# Antibody side chains at the surface of a LexA repressor DNA-binding domain-containing protein

The target was a LexA repressor DNA-binding domain-containing protein from Chitinophagaceae, possibly a single domain of it.

Target sequence: MLGQEWLARFYETIAEDPRISVTHISVYLAIVYEVSRTGHDGAVDVDRQNIMRLAKVNSPTTYNRSLHALRVFGYIEYVPSPGRGKSIVRLRKM

Starting antibody Fv, with heavy (HC) and light (LC) chains each numbered sequentially: VH: QVQLVQSGAEVRKPGASTKVSCKASGYTFTDYLMHWVRQAPGQGLEWMGIINPKYGATTYAQKLQGRVTMTRDTSTSTVYMELSSLRSEDTAVYYCARTPQGRRRILFYTDYWGQGTLVTVSS VL: QSVLTQPSSVSGTPGQRVTISCSGSSSNIEGVGVNWYQQLPGTAPKLLIYGNNKRASGVPDRFSGSKSGTSASLAISGLQSEDEADYYCAAWDRDLAAQVFGGGTKLTVL

Co-folded model of the target and the binder:
Amino acid sequence: MLGQEWLARFYETIAEDPRISVTHISVYLAIVYEVSRTGHDGAVDVDRQNIMRLAKVNSPTTYNRSLHALRVFGYIEYVPSPGRGKSIVRLRKM
Amino acid sequence: QVQLVQSGAEVRKPGASTKVSCKASGYTFTDYLMHWVRQAPGQGLEWMGIINPKYGATTYAQKLQGRVTMTRDTSTSTVYMELSSLRSEDTAVYYCARTPQGRRRILFYTDYWGQGTLVTVSS
Amino acid sequence: QSVLTQPSSVSGTPGQRVTISCSGSSSNIEGVGVNWYQQLPGTAPKLLIYGNNKRASGVPDRFSGSKSGTSASLAISGLQSEDEADYYCAAWDRDLAAQVFGGGTKLTVL
Repeated sequence: MLGQEWLARFYETIAEDPRISVTHISVYLAIVYEVSRTGHDGAVDVDRQNIMRLAKVNSPTTYNRSLHALRVFGYIEYVPSPGRGKSIVRLRKM
Repeated sequence: QVQLVQSGAEVRKPGASTKVSCKASGYTFTDYLMHWVRQAPGQGLEWMGIINPKYGATTYAQKLQGRVTMTRDTSTSTVYMELSSLRSEDTAVYYCARTPQGRRRILFYTDYWGQGTLVTVSS
Repeated sequence: QSVLTQPSSVSGTPGQRVTISCSGSSSNIEGVGVNWYQQLPGTAPKLLIYGNNKRASGVPDRFSGSKSGTSASLAISGLQSEDEADYYCAAWDRDLAAQVFGGGTKLTVL
């Protein structure tokens, strides 16, 4: 999943997207890191505190805004879980 | 020919909800993001939120968080905006407006607007 | 107050050149860019300028836009009576994750 080709595509994409800030990049890369360690099929169970810690985001409001923006702009998606199940985040292909 | 056709004017009482529709035609529905913007009588434009119709993902203006819900139906190329717990200050014309969603041309502008839907909140 | 600041009104006579200013910040105009909308009385807004300085389809070349740092300007040369309208600057704000608008400028053609 992660390699030189992925990294090149990622920076080519975000360099051309003026809506994406350093905070969005940090949150996204934290999610990518968790997918690389624990995910199956490019998905990971989201632990908000863990992603915030990895991304160096101290504000839940900032985290939520960043996460919502990444979803709206198509960088990640939420995979619905029934009832009280865990939330799963999947990376969208670059 | 691109068109965004909205549902008709509504009159509601305070505390009620309203749901405005915006039917898109003349383009690939899931290739464009959809904004909702409102304008109170004699006032400027106020952004309410945006939906990505491909994924259903939304983000809302902070002021309206908890009262607004945006949804879509891809089979009918229609976006919906629902506003709950209505107050008199919610009296406004509500617009849908599309924005391109392209990988190589990420310019964030609204090129087509719906005709607007007047929602009047009165006792 | 609006996140983007515009004058509330401007006026000019036919044939004149007028400008409408818009002041924002690094998280919107400077970092992302600005668009301009025209709203004729009783109608929906219409895109005039996108990407700071690009005219939308069908917009006459007497409309032009520019951006410098956190500020933007819409210029209308050869002013005509049909230009009498409200004008809004708009931008995406990266920090708010929101579209922001100026308060609008009413242009009166005398």

All structures and outcomes described here were computational predictions, and none was tested by experiment.

## CDR-H2 and the light-chain loops

The first variant carried HC N52Y in CDR-H2. Of this variant and the parent sequence (the best design so far), the better predicted binder was the parent. HC N52 had packed against target V72 and hydrogen-bonded to its backbone, whereas the tyrosine variant could not be placed reliably. A bulky ring probably could not reproduce the short amide's close approach.

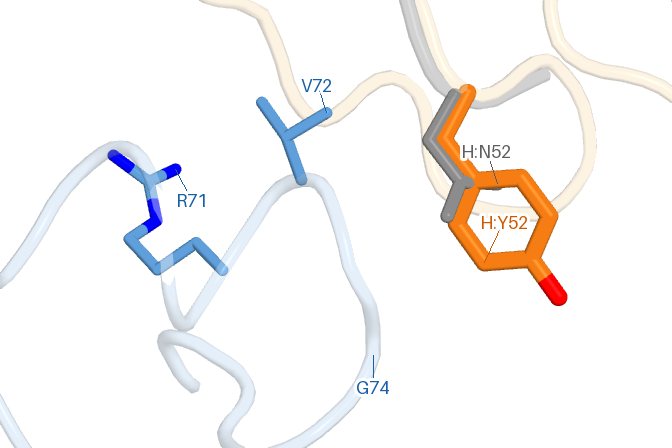
HC N52Y overlaid on the earlier pose near target R71, V72 and G74, with the old side chain gray, the new one orange and target residues blue. Here and below, any dashes link polar atoms that lie close in one sampled model; the text goes by what most predictions agree on, which may be fewer bonds.

Judged against the parent sequence, LC G31Y with LC D95E conferred diminished predicted binding. LC G31 in CDR-L1 had only grazed target P18, as had LC D95 in CDR-L3 with target R65. Both changes added bulk, which may have crowded these margins, but the variant's pose was too uncertain to implicate either.

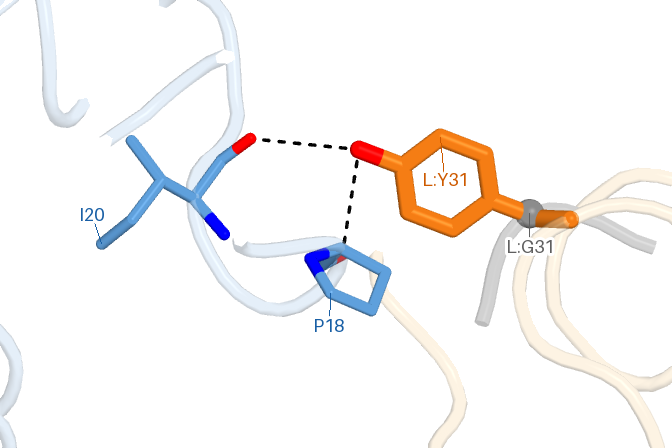
LC G31Y beside target P18 and I20.

Following HC Y55R and LC R94F, the target was predicted to be bound less well than by the parent sequence. HC Y55 in CDR-H2 had packed against and hydrogen-bonded to target R92. LC R94 in CDR-L3 had lain against target P18, R19 and S21, hydrogen-bonding to the P18 backbone. No dependable pose emerged. Arginine facing arginine could be repulsive, and a phenylalanine side chain cannot donate a hydrogen bond, so either change may have contributed.

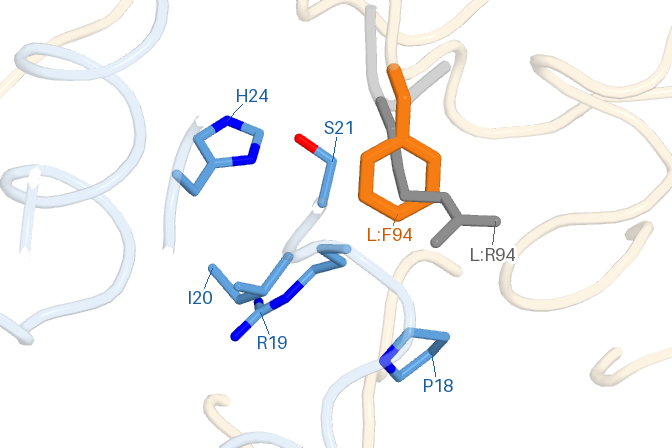
LC R94F overlaid on the earlier pose near target P18, R19, I20, S21 and H24.

## Around target R19 and R65

With HC Q101D and HC T110I, both in CDR-H3, the modelled association seemed to improve greatly, and both changes were carried forward. Neither original residue had made steady contact; HC I110 still made none, and HC D101 merely brushed target R19. Nearby, however, the HC G102 backbone gained a hydrogen bond to R19, while HC R103 packed against target Y75 and hydrogen-bonded to the target K93 backbone. HC Y55 lost its hydrogen bond to target R92, and HC I106 its packing against target D17. The pair may have repositioned the loop, with the new carboxylate suiting the positive R19.

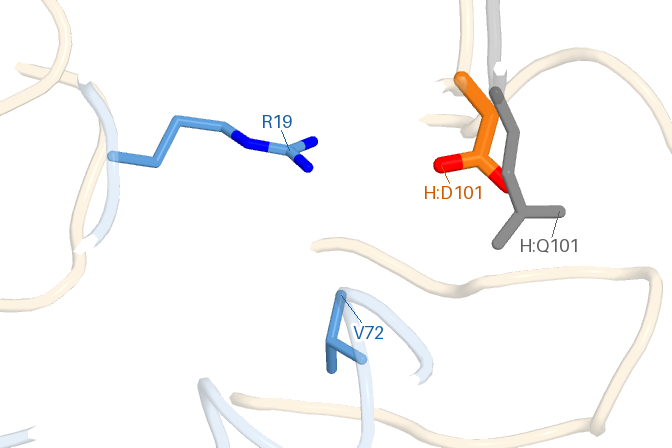
HC Q101D with target R19 and V72.

As a result of HC L33H and HC F108Y, predicted affinity decreased sharply. HC L33 in CDR-H1 and HC F108 in CDR-H3 had both packed against target F73, with HC F108 also meeting target R19. The variant had no convincing pose, perhaps because the hydrophobic patch around F73 did not tolerate the added polarity.

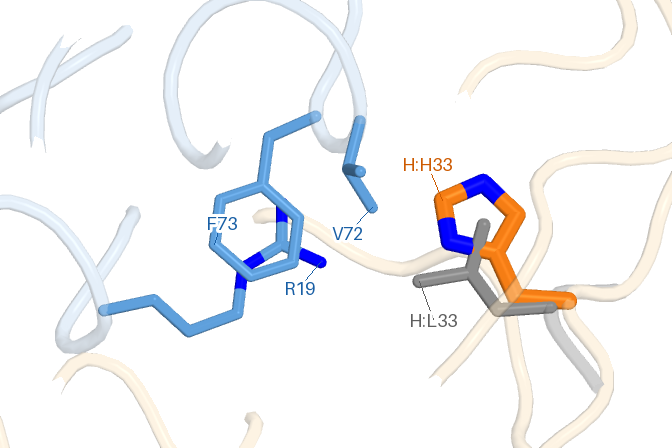
HC L33H overlaid on the earlier pose near target R19, V72 and F73.

When HC F108Y was instead paired with LC A97D in CDR-L3, predicted binding went up, and this variant became the parent sequence. LC A97 had scarcely reached target R65 and A69. The aspartate packed against both, formed a salt bridge with R65 and hydrogen-bonded to target H24. The LC D95 backbone gained a hydrogen bond to R65 as HC Q62 lost one. HC Y108 kept the contact with target R19 but exchanged F73 for P18. Its acceptance here pointed to HC L33H as the likelier cause of the preceding loss.

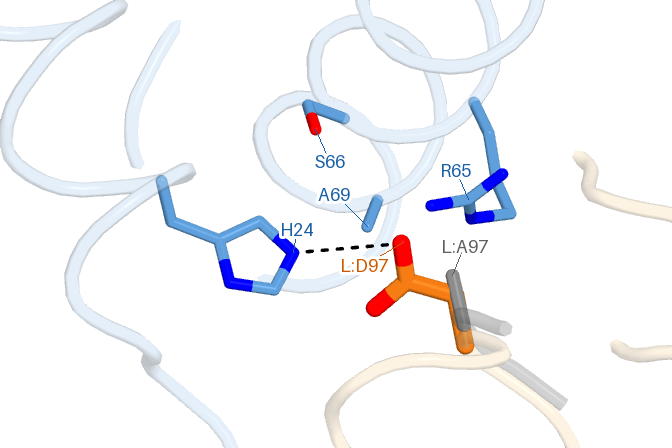
LC A97D among target H24, R65, S66 and A69.

Between the parent sequence and the LC D97Q variant, the better predicted binder was by far the parent. The aspartate had engaged target H24, R65 and A69, but with glutamine no trustworthy pose remained. Glutamine is longer and uncharged, so this single change suggested that the site needed a short side chain, a negative charge, or both.

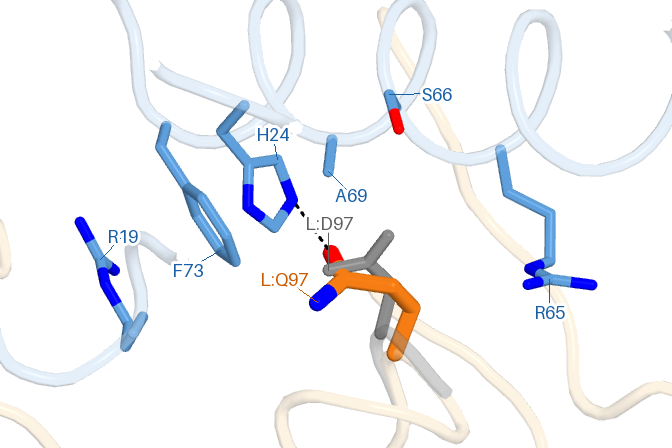
LC D97Q with target R19, H24, R65, S66, A69 and F73.

## The basic stretch of CDR-H3

Relative to the parent sequence, HC T58S with HC R103K conferred essentially no change in predicted binding, and neither was retained. In CDR-H2, serine skimmed target H68 and V72 just as threonine had. HC R103 had packed against target Y75 and hydrogen-bonded to the backbones of target G74 and K93. Lysine lost those bonds but packed against target T13 and Y75, suggesting that another long, basic side chain could serve.

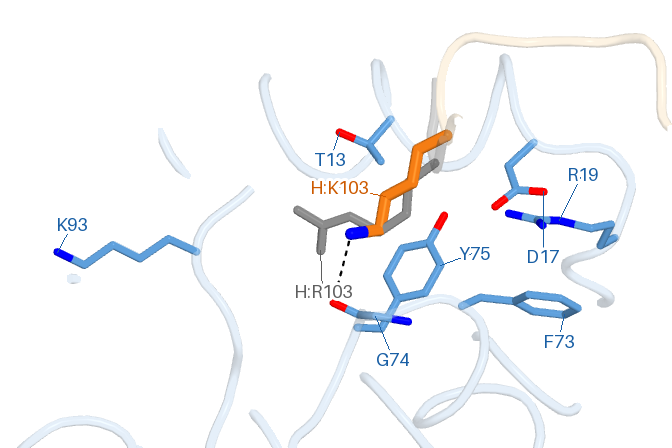
HC R103K with target T13, D17, R19, F73, G74, Y75 and K93.

After HC R104G, the target was expected to be bound more weakly than by the parent sequence. The arginine had hydrogen-bonded to target T13, whereas glycine only lightly touched target T13, E16 and D17. The change removed a positive charge beside an acidic surface and may also have loosened the loop.

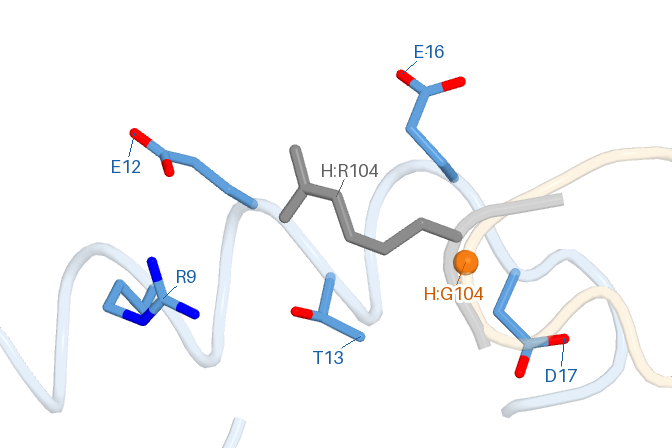
HC R104G with target R9, E12, T13, E16 and D17.

## CDR-L3 and its neighbours

With LC V32M and LC D97H, the modelled association seemed to deteriorate severely. LC V32 in CDR-L1 had rested against target P18, and the variant yielded no reliable pose. Histidine, like glutamine, lacked the carboxylate that had paired with target R65, which could explain the loss, although the longer methionine may have added to it.

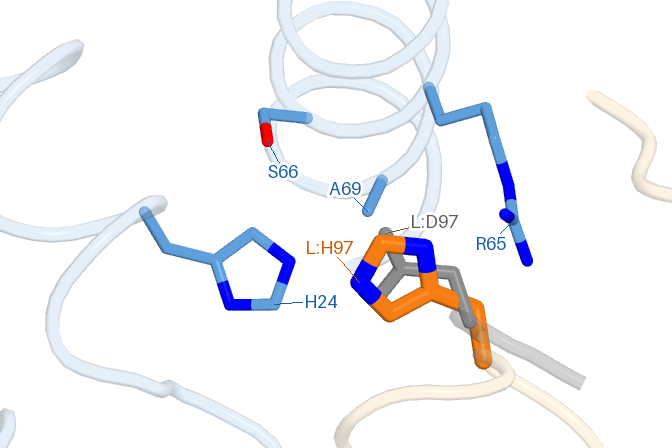
LC D97H among target H24, R65, S66 and A69.

As a result of HC N52M and LC R94Q, computed affinity fell steeply. Both original residues had hydrogen-bonded to the target backbone, HC N52 at V72 and LC R94 at P18. Methionine cannot substitute as a donor, and glutamine lacks arginine's reach and charge. With the pose uncertain, their effects could not be separated.

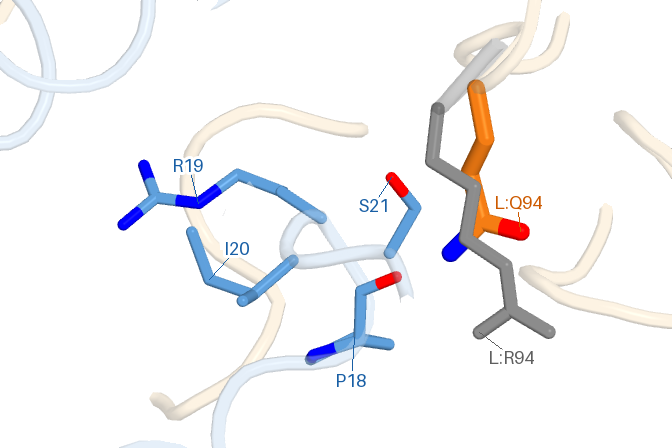
LC R94Q overlaid on the earlier pose near target P18, R19, I20 and S21.

When LC R94H was combined with LC D95V, predicted binding went down. Histidine still packed against target R19 and S21 but lost the hydrogen bond to the P18 backbone. Valine preserved the bond to target R65, which came from the binder's backbone. The missing P18 bond was a plausible cause, as was removal of an acid near R65.

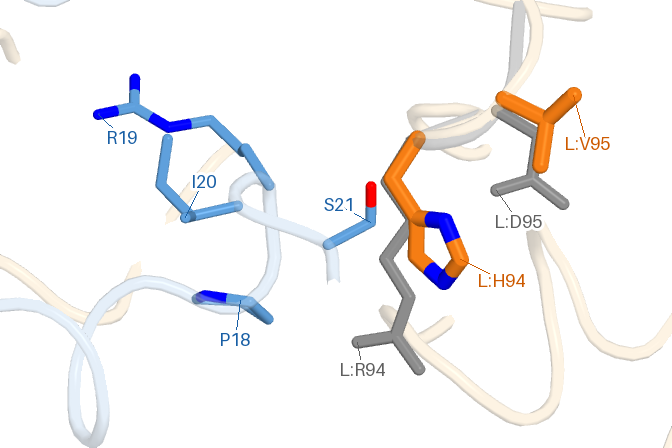
LC R94H and LC D95V, shown with target P18, R19, I20 and S21.

Of the parent sequence and a variant carrying HC R105N and LC W92L, the parent was predicted to bind much better. LC W92 in CDR-L3 had spanned target R19 and F73, but leucine reached only R19. HC R105 in CDR-H3 had grazed target E16, D17 and P18, and asparagine grazed only E16. HC T59 also lost its packing against target V72. A new salt bridge from HC D101 to R19 apparently could not offset the reduced packing and lost positive charge.

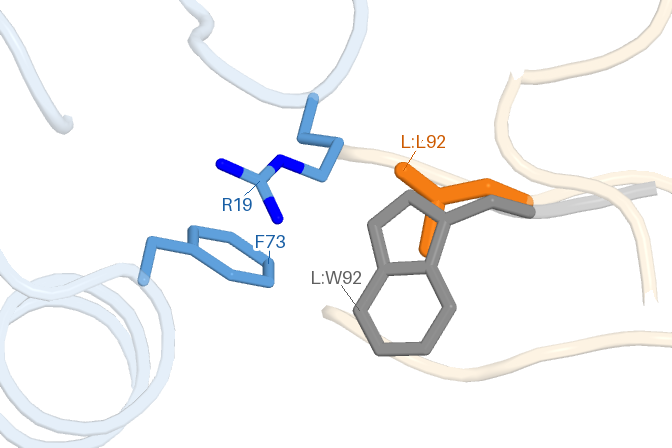
LC W92L with target R19 and F73.

Judged against the parent sequence, LC V32A with LC R94N conferred greatly diminished predicted binding. Yet alanine still packed against target P18, and asparagine kept both the P18 backbone hydrogen bond and the packing against target R19 and S21. Only the packing of HC Y108 against P18 disappeared. The contacts did not account for so large a loss, though smaller side chains may have fitted less snugly.

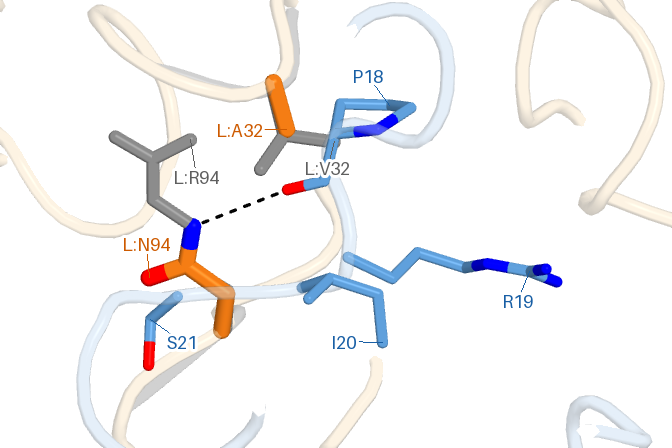
LC R94N and LC V32A with target P18, R19, I20 and S21.

## The target helices facing the heavy chain

Following HC I106K in CDR-H3, the target was predicted to be bound better than by the parent sequence, and the change was carried forward. Isoleucine had packed against target E16, whereas lysine formed a salt bridge with it. A charged partner probably suited this acidic edge better than a hydrophobic one.

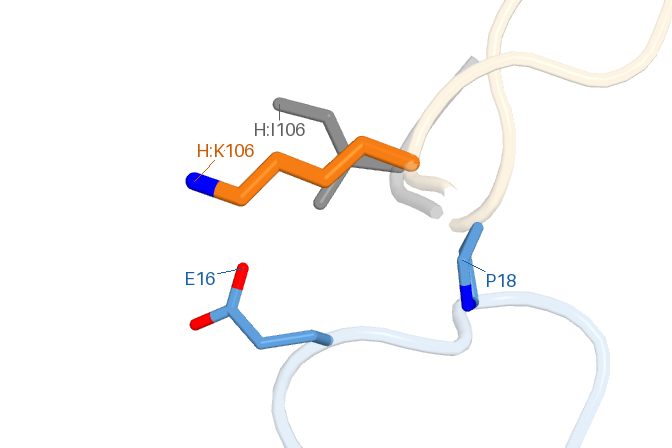
HC I106K beside target E16 and P18.

With HC K106D, the modelled association seemed to hold, and lysine was retained. Aspartate lost the salt bridge to target E16 and made no steady contact. HC R103 gained packing against target D17 and exchanged its hydrogen bond to the target K93 backbone for one to the F73 backbone. HC L33 lost its packing against F73, and HC R104 its bond to target T13. The salt bridge thus appeared dispensable: rearrangement may have compensated, or the earlier gain may have come partly from removing an exposed hydrophobic residue.

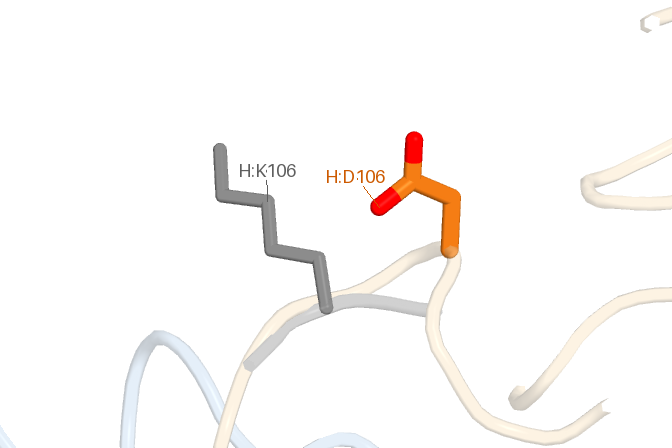
HC K106D with the old binder overlaid on the new pose and no target residue close enough to be drawn.

As a result of HC T59Y and HC R103G, predicted affinity decreased substantially. In CDR-H2, tyrosine packed against target R65 and H68 instead of V72, which HC I50 now met. HC R103 had packed against target Y75 and M94 and hydrogen-bonded to the K93 backbone, while glycine made only glancing contacts. HC K106 gained packing against target E16, but HC G102 lost its bond to target R19 and HC R104 its hold on target T13. Removing the long side chain plausibly unsettled CDR-H3, although the tyrosine's share remained unknown.

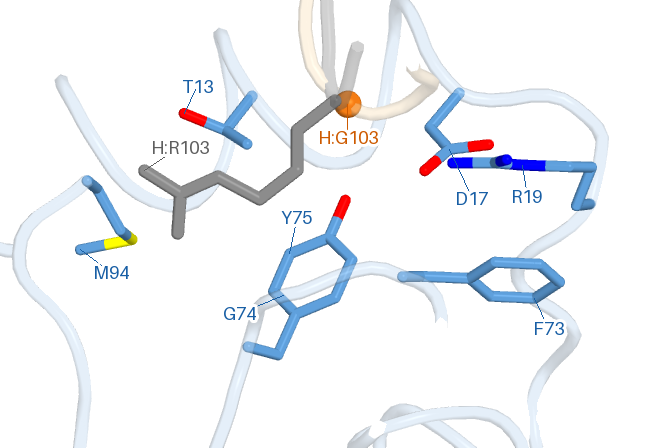
HC R103G with target T13, D17, R19, F73, G74, Y75 and M94.

## What the predictions favored

The best design overall carried HC Q101D, T110I, F108Y and I106K together with LC A97D. It had a confidently modelled interface and was predicted to bind far better than the starting antibody.

Final sequence: VH: QVQLVQSGAEVRKPGASTKVSCKASGYTFTDYLMHWVRQAPGQGLEWMGIINPKYGATTYAQKLQGRVTMTRDTSTSTVYMELSSLRSEDTAVYYCARTPDGRRRKLYYIDYWGQGTLVTVSS VL: QSVLTQPSSVSGTPGQRVTISCSGSSSNIEGVGVNWYQQLPGTAPKLLIYGNNKRASGVPDRFSGSKSGTSASLAISGLQSEDEADYYCAAWDRDLDAQVFGGGTKLTVL

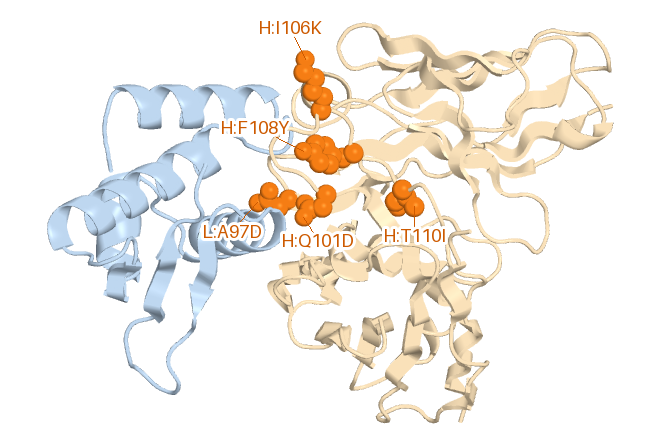
The whole final complex, with the target pale blue, the binder pale orange and side chains that differ from the start as orange spheres.

The predictions favored an interface centred on target P18, R19, V72 and F73. In the final model, R19 formed a salt bridge with HC D101, hydrogen-bonded to HC Y108 and the HC G102 backbone, and packed against LC W92 and LC R94. Hydrophobic HC L33 and LC W92 covered F73, LC V32 met P18, and HC N52 bonded to the V72 backbone.

On the flanks, the models preferred a short acid at LC 97, facing target H24 and R65, and arginine at HC 104, facing target E12 and T13. They accepted arginine or lysine at HC 103 against target Y75, and either charge at HC 106, where lysine outperformed isoleucine.

The clearest changes to avoid were those isolated by single variants: an aromatic ring at HC 52, glycine at HC 104 and glutamine at LC 97. Paired changes also argued, less conclusively, against replacing LC R94, which fared poorly in every variant tried, and against shrinking LC W92 or HC R103 or making HC L33 polar.